# Tuning a minibinder against bleomycin resistance protein

The target is the bleomycin resistance protein from Flavobacterium.

Target sequence: MIEHIHPKLPMRNRAQTVEFYEKFLKFADVSAMPYPEYLILEKDNCELHFFLFENLVPEENYGQIYLRVRDIKSFYNELLSRNVPIHPNGNLEEKPWGQLEFSMLDPDNNLLTFGESL

Starting binder: MEFRVAAAEIDDEYSITAWAKKRGRWFVAIFLVIDSLNDLESEFVGEFMRNMEKYFGDEFNEDAEEVALELVEEILEELQ

Computed backbone of the complex, before any changes:
């Protein structure tokens, strides 16, 4: 029985990743041990894991996650009200596959896609 | 290489994002958090030069410092 799935994404700088996700998306650092090479972030009972890869080239990173959200218009507008940086081509938009979506890039070029069913 | 910048003031700090577009793909070139705009130019230019050298090497134009200063001007306009 598989109980949970947690994405694992690369990061170049632990403190920078914590700053991005806490300030913009209100994740919390829930790492049980202070391993400098690993990070666990939590929001709304969802976990994201990060492993240190200092020599990552951002252009070569294709790390991606899809975040299913509720009330995406309110979520998006709240982010905009705080000037949270949205992906340059990732503004809130209806997609052909029946989702309303927007996206963000984190500091290491991991793509976060937020979606809600129409 | 095309650039975009964004700046936000959150909890008395300034978060600075710069995206670069290369071969049709956007990526985050800089993410920087500072607590005073007096530090913006030195911190942003320093980070820009380090990132251009470390990750892009010969692919970036030797006018890197001039580009960084132009982006600082854009950041200041967004914050003022």
């Amino acid at each position: 029985m598989i109980e949970h799935i947690h994405p694992k994404l690369p990061m170049r700088n632990r403190a920078q990743t914590v700053e991005f996700y806490e300030k913009f998306l209100k994740f919390a650092d829930v790492s049980a041990m202070p391993y400098p090479e690993y990070l666990i972030l939590e929001k709304d009972n969802c976990e994201l894991h990060f492993f240190l890869f200092e020599n990552l080239v951002p252009e070569e990173n294709y790390g991606q996650i899809y975040l299913r959200v509720r009330d995406i218009k309110s979520f998006y507008n709240e982010l905009l009200s705080r000037n949270v940086p949205i992906h340059p081509n990732g503004n809130l938009e209806e997609k052909p596959w029946g989702q309303l979506e927007f996206s963000m890039l984190d500091p290491d070029n991991n793509l976060l896609t937020f979606g809600e069913s129409l | 290489m095309e650039f975009r910048v964004a700046a936000a003031e959150i909890d008395d700090e300034y978060s600075i994002t710069a995206w670069a577009k290369k071969r049709g793909r956007w990526f985050v070139a800089i993410f920087l958090v500072i607590d005073s705009l007096n530090d913006l130019e030195s911190e942003f230019v320093g980070e820009f030069m380090r990132n251009m050298e470390k990750y892009f090497g010969d692919e970036f134009n030797e006018d890197a410092e001039e580009v960084a200063l132009e982006l600082v001007e854009e950041i200041l306009e967004e914050l003022q």

All structures here are computer models, and every effect on binding is predicted from them rather than measured.

## Trial 1: A8→N

Q: The starting binder is our first reference, the design to beat until a better one replaces it. Its A8, on strand 1, rests against target N83. With A8→N, is binding tightened or loosened?

A: Loosened, by the look of the prediction. Asparagine keeps that contact, reaches target F24 and hydrogen-bonds to the backbone of target R82 and N83. These added contacts do not explain the setback. Alanine stays.

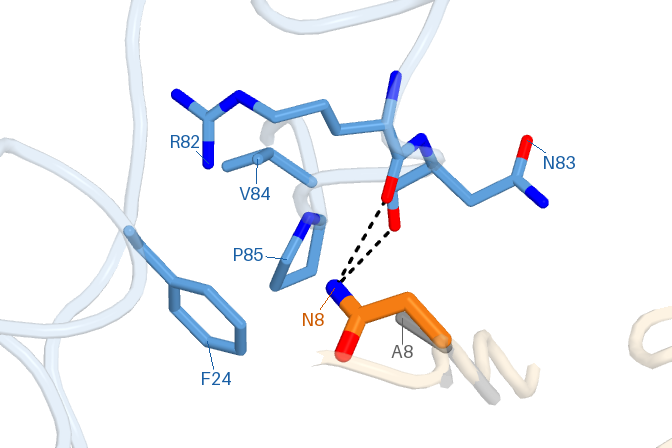
A8→N near target F24, R82 and N83, with the old side chain gray, the new one orange and target residues blue. The close-ups each come from a single predicted structure, whose polar contacts are dashed; the text counts only contacts that most of the models share.

## Trial 2: K54→E

Q: Binder K54, on helix 1, only grazes target E54. Does K54→E favour binding or disfavour it?

A: Neither, the model suggests. The glutamate makes no lasting contact with the target, so the position is probably too peripheral for its charge to matter. The reference keeps K54.

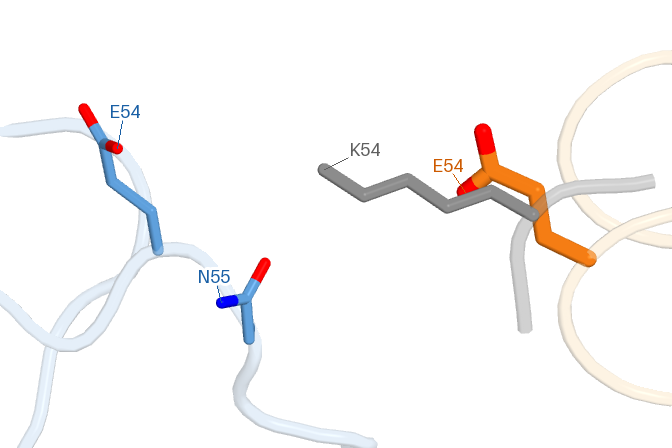
K54→E with target E54 and N55.

## Trial 3: A8→L + K22→E + R25→Q

Q: Binder A8 touches target N83, and K22 on strand 2 forms a salt bridge with target E59. Binder R25, on strand 3, lies against target Y62 and hydrogen-bonds to the backbone of target E59 and N61. Is there any binding benefit from A8→L + K22→E + R25→Q?

A: None. The set is a predicted liability and is dropped. L8 reaches target F24 while binder I10 loses it, E22 sits near the like charge of target E59, and Q25 disengages. New links from binder D11 to target K23 and from binder V28 to target N109 apparently cannot compensate. No single substitution can be blamed.

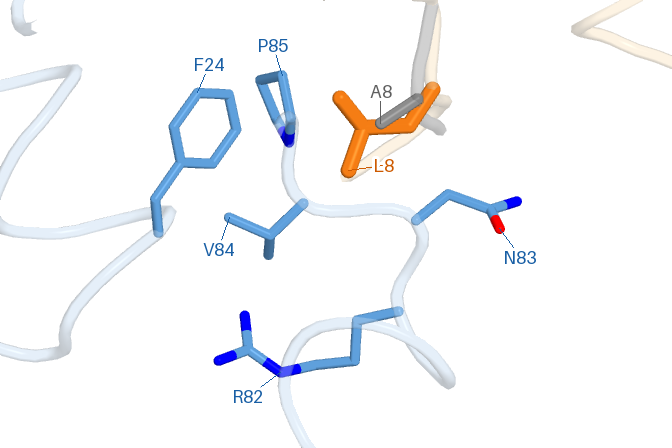
A8→L beside target F24, R82 and N83.

## Trial 4: I10→Y + W26→D + F31→L

Q: Binder I10, on strand 1, touches target F24. On strand 3, W26 lies against target H87 and P88, while F31 nestles among target Q16, F20, F24 and P107, its backbone hydrogen-bonded to Q16. Does I10→Y + W26→D + F31→L tighten or loosen binding?

A: It loosens it greatly in the prediction, so the reference stands. The model can no longer place the binder reliably. Removing the aromatic rings at 26 and 31 may strip away too much nonpolar contact, though the bulkier Y10 could also contribute.

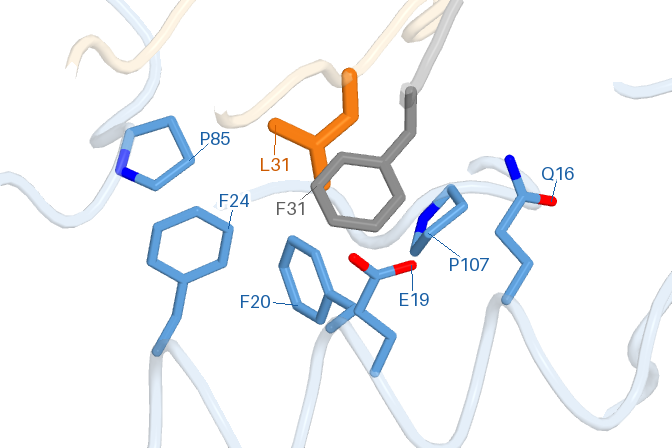
F31→L among target Q16, F20, F24 and P107.

## Trial 5: V28→I + F31→Q + V33→S

Q: Along binder strand 3, V28 meets target L105 and P107, F31 occupies the patch around target F20 and F24, and V33 touches target E19. Does V28→I + F31→Q + V33→S favour binding or disfavour it?

A: It is predicted to disfavour it heavily and is discarded. Again, no dependable bound arrangement emerges. This trial and the previous one both remove the ring at 31, hinting that this greasy patch needs an aromatic partner, but neither isolates that change.

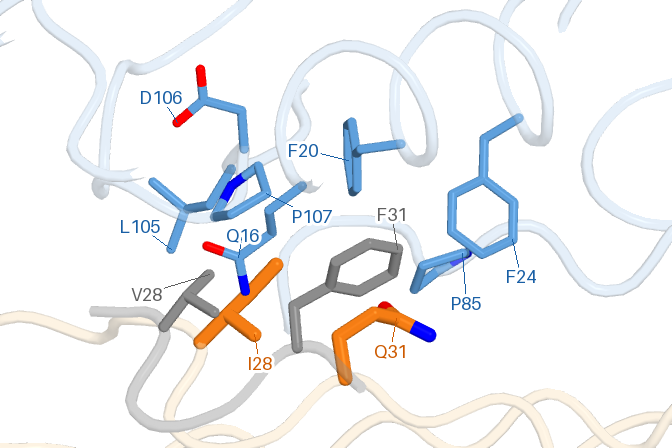
V28→I + F31→Q with target F20, F24, L105 and P107.

## Trial 6: W26→Y

Q: Binder W26 leans on target H87 and P88. Any binding benefit from W26→Y?

A: No predicted benefit, and no harm. Tyrosine holds the same partners and also reaches target N89, so a smaller aromatic ring seems sufficient against this loop. The reference retains W26.

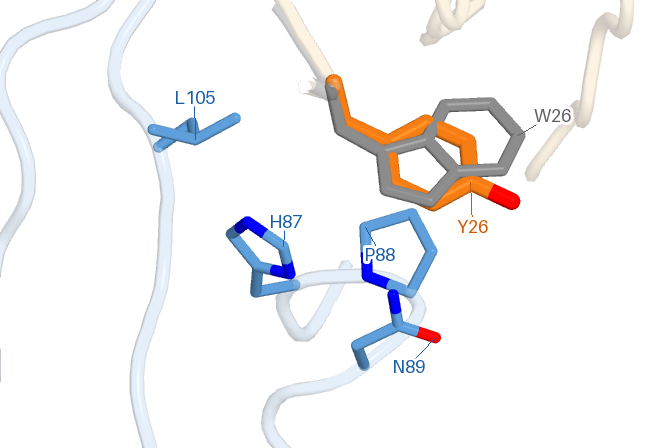
W26→Y beside target H87, P88 and N89.

## Trial 7: D11→S

Q: D11, in a binder loop, has only a glancing contact with target K23. With D11→S, is binding tightened or loosened?

A: Seemingly neither, as modelled. Serine has no regular target partner, and elsewhere binder R4 gains a hydrogen bond to the backbone of target P88. The aspartate probably contributes little in this design, though it stays.

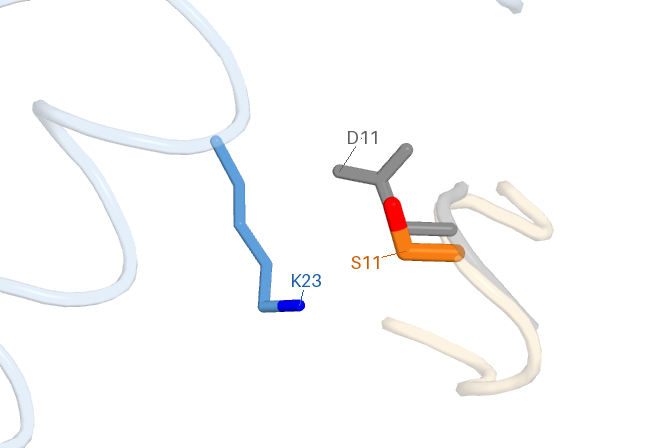
D11→S near target K23.

## Trial 8: A7→Y

Q: Binder A7, on strand 1, just brushes target N83. Does A7→Y favour binding or disfavour it?

A: Neither, by the prediction. Even this large ring only skims N83, suggesting that the side chain points away from the interface. The backbone of binder V28 gains a hydrogen bond to target N109, without evident effect. A7 remains.

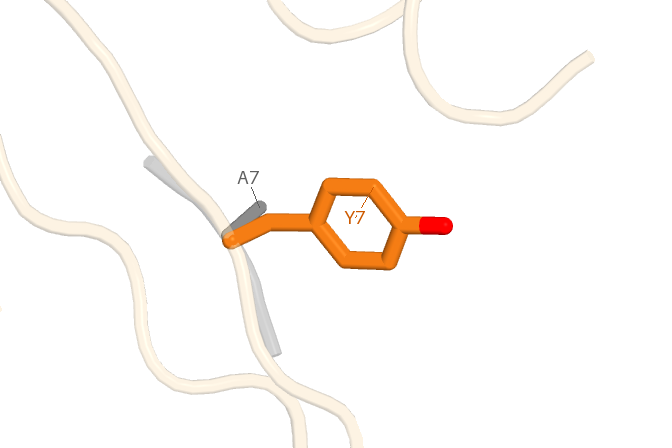
A7→Y, with no target residue near enough to draw.

## Trial 9: F31→Y

Q: Binder F31 sits among target Q16, F20, F24 and P107. Is there any binding benefit from F31→Y?

A: Yes, a predicted benefit, and this becomes the reference. Tyrosine preserves those contacts and the backbone bond to Q16, and now touches and hydrogen-bonds to target E19. The likely advantage is a ring that covers the nonpolar patch while extending to its polar rim. Elsewhere, binder V28 gains its backbone bond to target N109, and binder T17 eases off target P85.

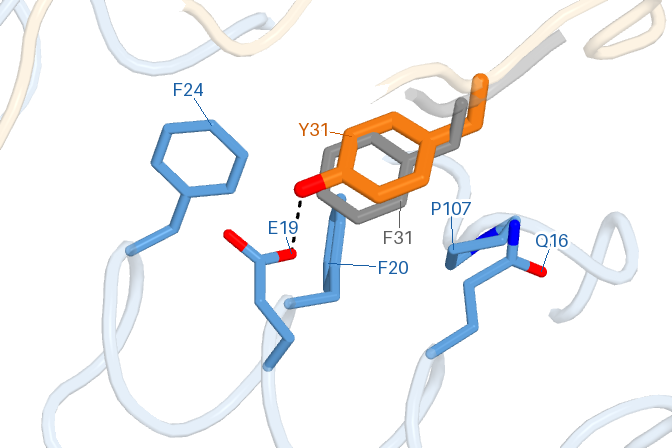
F31→Y among target Q16, E19, F20, F24 and P107.

## Trial 10: T17→V

Q: Binder T17, on strand 2, now hardly reaches target P85. With T17→V, is binding tightened or loosened?

A: Loosened, according to the model, so T17 stays. Valine swaps a hydroxyl for a methyl group and settles against P85. That looks like a reasonable nonpolar match, and the contacts leave the result unexplained.

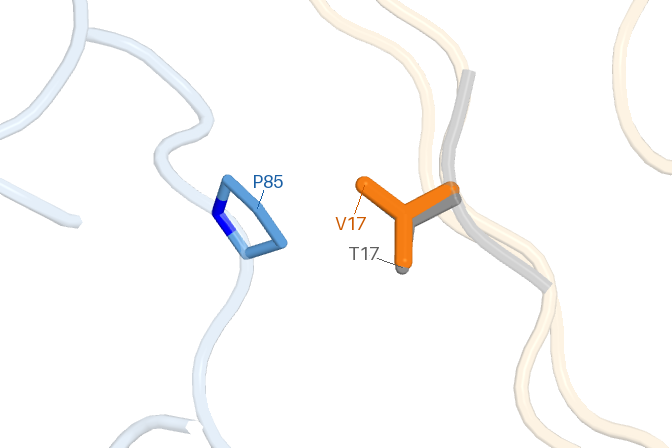
T17→V next to target P85.

## Trial 11: E13→R + S15→Y + N38→E

Q: On binder strand 2, E13 forms a salt bridge with target K23 but lies near the like charge of target E19, and S15 touches target F24. Binder N38, on helix 1, has no stable target contact. Does E13→R + S15→Y + N38→E favour binding or disfavour it?

A: It favours it in the prediction, and all three substitutions enter the reference. R13 forms a salt bridge with target E19. Y15 hydrogen-bonds to that glutamate and lies across target E19, K23 and F24, while E38 stays out of contact.

Binder D11 also gains a salt bridge with target K23, although binder Y31 loses its backbone bond to target Q16 and binder V33 leaves target E19. Turning repulsion into attraction and covering more of the target helix are both plausible reasons, but their shares cannot be separated.

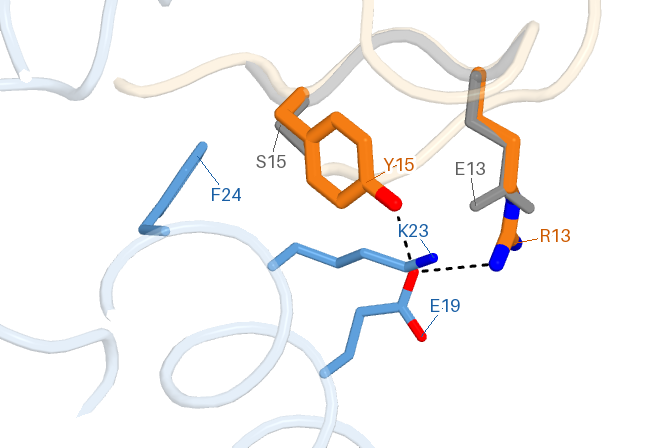
E13→R + S15→Y facing target E19, K23 and F24.

## Trial 12: K22→E

Q: Binder K22 makes a salt bridge with target E59. Any binding benefit from K22→E alone?

A: No benefit and no harm are predicted, and K22 is kept. The glutamate has no persistent target contact, so the bridge appears dispensable, as solvent-exposed ones often are. This shifts suspicion in trial 3 toward the other substitutions, although the reference has since changed.

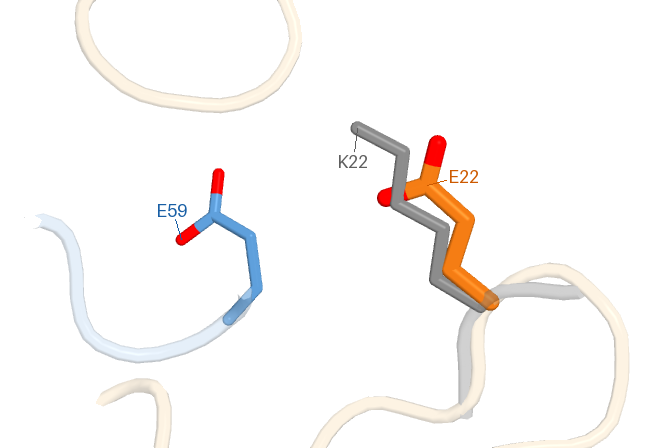
K22→E near target E59.

## Trial 13: V28→T + Y31→F + E59→D

Q: Binder V28 touches target L105 and bonds through its backbone to target N109. Binder Y31 now contacts target Q16, F20, F24 and P107, while the binder's own E59, in a loop, has no regular partner on the target. With V28→T + Y31→F + E59→D, is binding tightened or loosened?

A: Seemingly neither in the model, so the reference holds. T28 keeps the N109 bond, trades target L105 for P107 and hydrogen-bonds to the backbone of target D106. F31 keeps the ring contacts and regains the backbone bond to target Q16, and D59 remains uninvolved. The tyrosine hydroxyl may be expendable because Y31 no longer engages target E19 in this reference, though the substitutions could also offset each other.

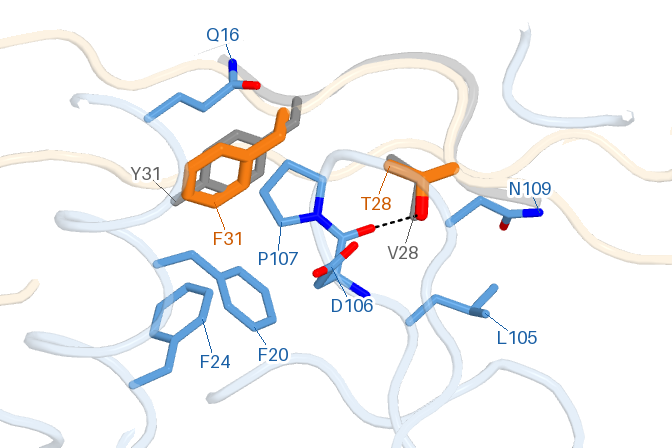
V28→T + Y31→F with target Q16, F20, F24, L105, D106, P107 and N109.

## Trial 14: Y15→E

Q: Binder Y15 spans target E19, K23 and F24 and hydrogen-bonds to E19. Does Y15→E favour binding or disfavour it?

A: It strongly disfavours predicted binding, and Y15 stays. Glutamate still touches target E19 and F24, but loses K23 and the hydrogen bond. Binder V33 regains its contact with target E19. The likely cost is twofold: a broad ring is gone, and a negative charge now sits beside that target glutamate.

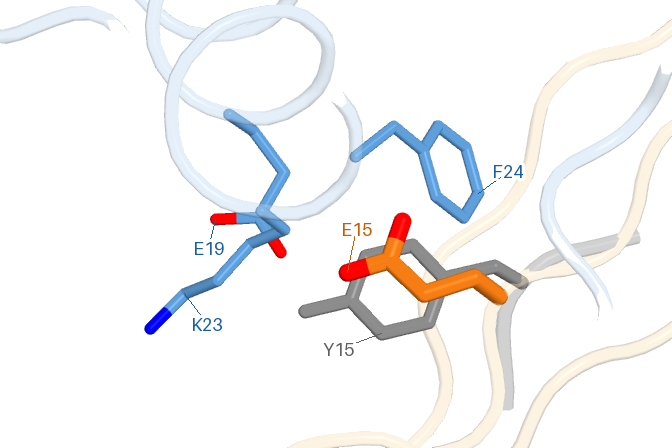
Y15→E against target E19, K23 and F24.

## Trial 15: W19→F

Q: Binder W19, on strand 2, rests on target P85 and P88. Is there any binding benefit from W19→F?

A: Neither benefit nor harm is expected. Phenylalanine keeps both prolines and adds target L105, while binder Y31 loses touch with target F24. Prolines pair well with aromatic faces, and either ring appears to serve. W19 is retained.

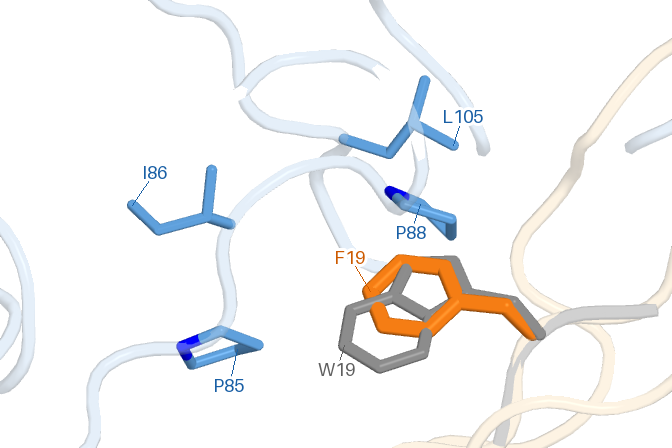
W19→F beside target P85, P88 and L105.

## Trial 16: R25→Y

Q: Binder R25 hydrogen-bonds to the backbone of target E59 and N61 and lies along target Y62. With R25→Y, is binding tightened or loosened?

A: Loosened, by the look of the model, so R25 remains. Tyrosine finds no lasting hold on the target. A stiff, neutral ring is probably a poor match for a stretch offering backbone carbonyls and the acidic target residues E59 and E60.

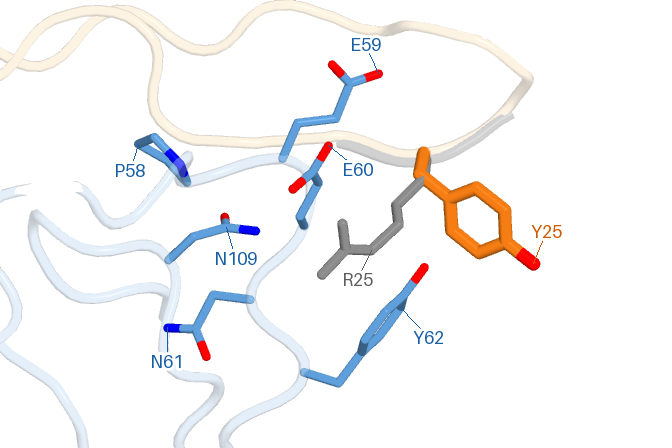
R25→Y near target E59, E60, N61 and Y62.

## Trial 17: R25→K

Q: Starting again from binder R25 and its contacts with target E59, N61 and Y62, does R25→K favour binding or disfavour it?

A: Neither, it seems from the prediction, and the reference is unchanged. Lysine loses the hydrogen bonds too, and only brushes Y62. Since it is tolerated where tyrosine is not, positive charge near this acidic stretch may matter more than those particular bonds.

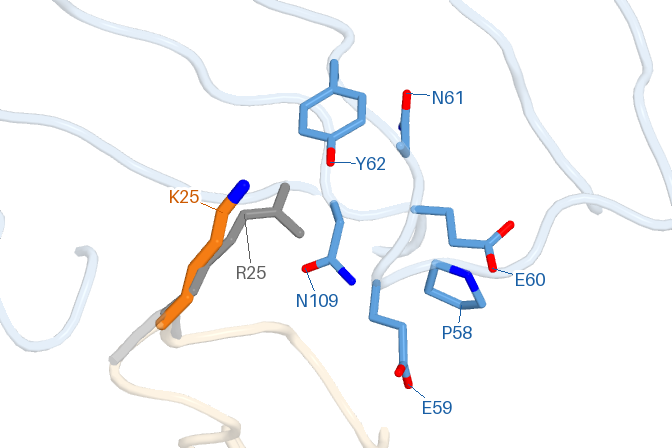
R25→K near target E59, E60, N61 and Y62.

## Trial 18: A7→S

Q: Binder A7 lies at the fringe of target N83. Any binding benefit from A7→S?

A: No computed benefit, and no harm. Serine makes the same faint contact. Together with the tyrosine in trial 8, this suggests that the target is largely indifferent to position 7. Alanine stays.

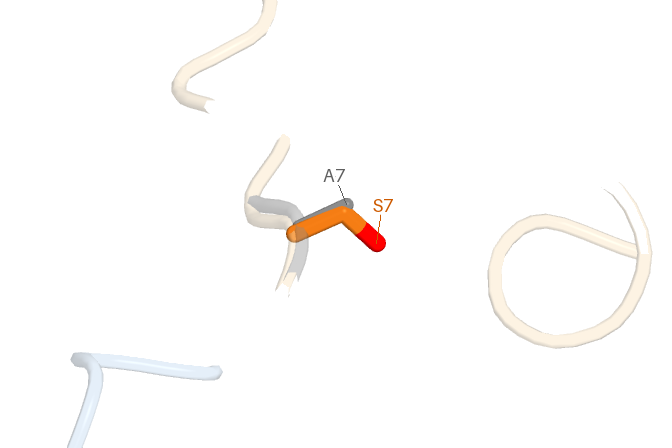
A7→S, with no target residue close enough to show.

## Trial 19: Y31→W

Q: Binder Y31 presses against target Q16, F20, F24 and P107. With Y31→W, is binding tightened or loosened?

A: Tightened, the model predicts, and W31 joins the reference. Tryptophan keeps those neighbours, reaches target E19 and restores the backbone bond to target Q16, while binder R4 loses contact with target P88. F31 also restores that bond in trial 13 without a net gain, so the larger ring's wider coverage is the likelier explanation.

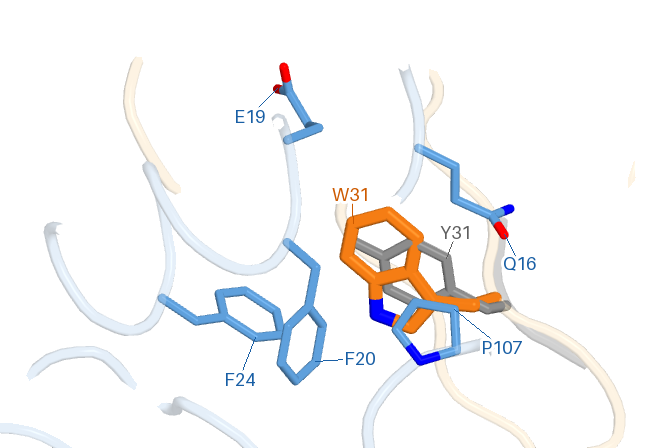
Y31→W among target Q16, E19, F20, F24 and P107.

## The resulting design: E13→R + S15→Y + F31→W + N38→E

The best design is the one from trial 19. It is predicted to be a far better binder than the start, and its interface is modelled with confidence.

Final binder: MEFRVAAAEIDDRYYITAWAKKRGRWFVAIWLVIDSLEDLESEFVGEFMRNMEKYFGDEFNEDAEEVALELVEEILEELQ

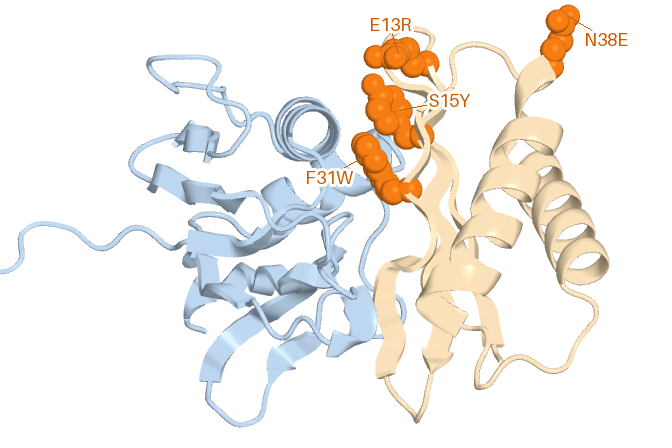
The whole final complex, with the target pale blue, the binder pale orange and side chains that differ from the start as orange spheres.

## What this target wants from a binder

The predictions favour aromatic coverage of the target surface formed by Q16, E19, F20, K23, F24 and P107. Tryptophan does best at binder position 31, supported by tyrosine at 15. Arginine at binder position 13 complements target E19, though it is never tested alone.

They also favour a positive side chain, arginine or lysine, at binder position 25. Aromatic rings at binder positions 19 and 26 cover the target loop from P85 to P88, where phenylalanine and tyrosine, respectively, do about as well as tryptophan. Binder positions 7, 11, 22 and 54 tolerate the substitutions tried.

The predictions argue against a negative charge at binder position 15, a neutral replacement at 25, asparagine at 8 and valine at 17. Giving up the ring at 31 also looks risky, although that evidence comes only from combined substitutions.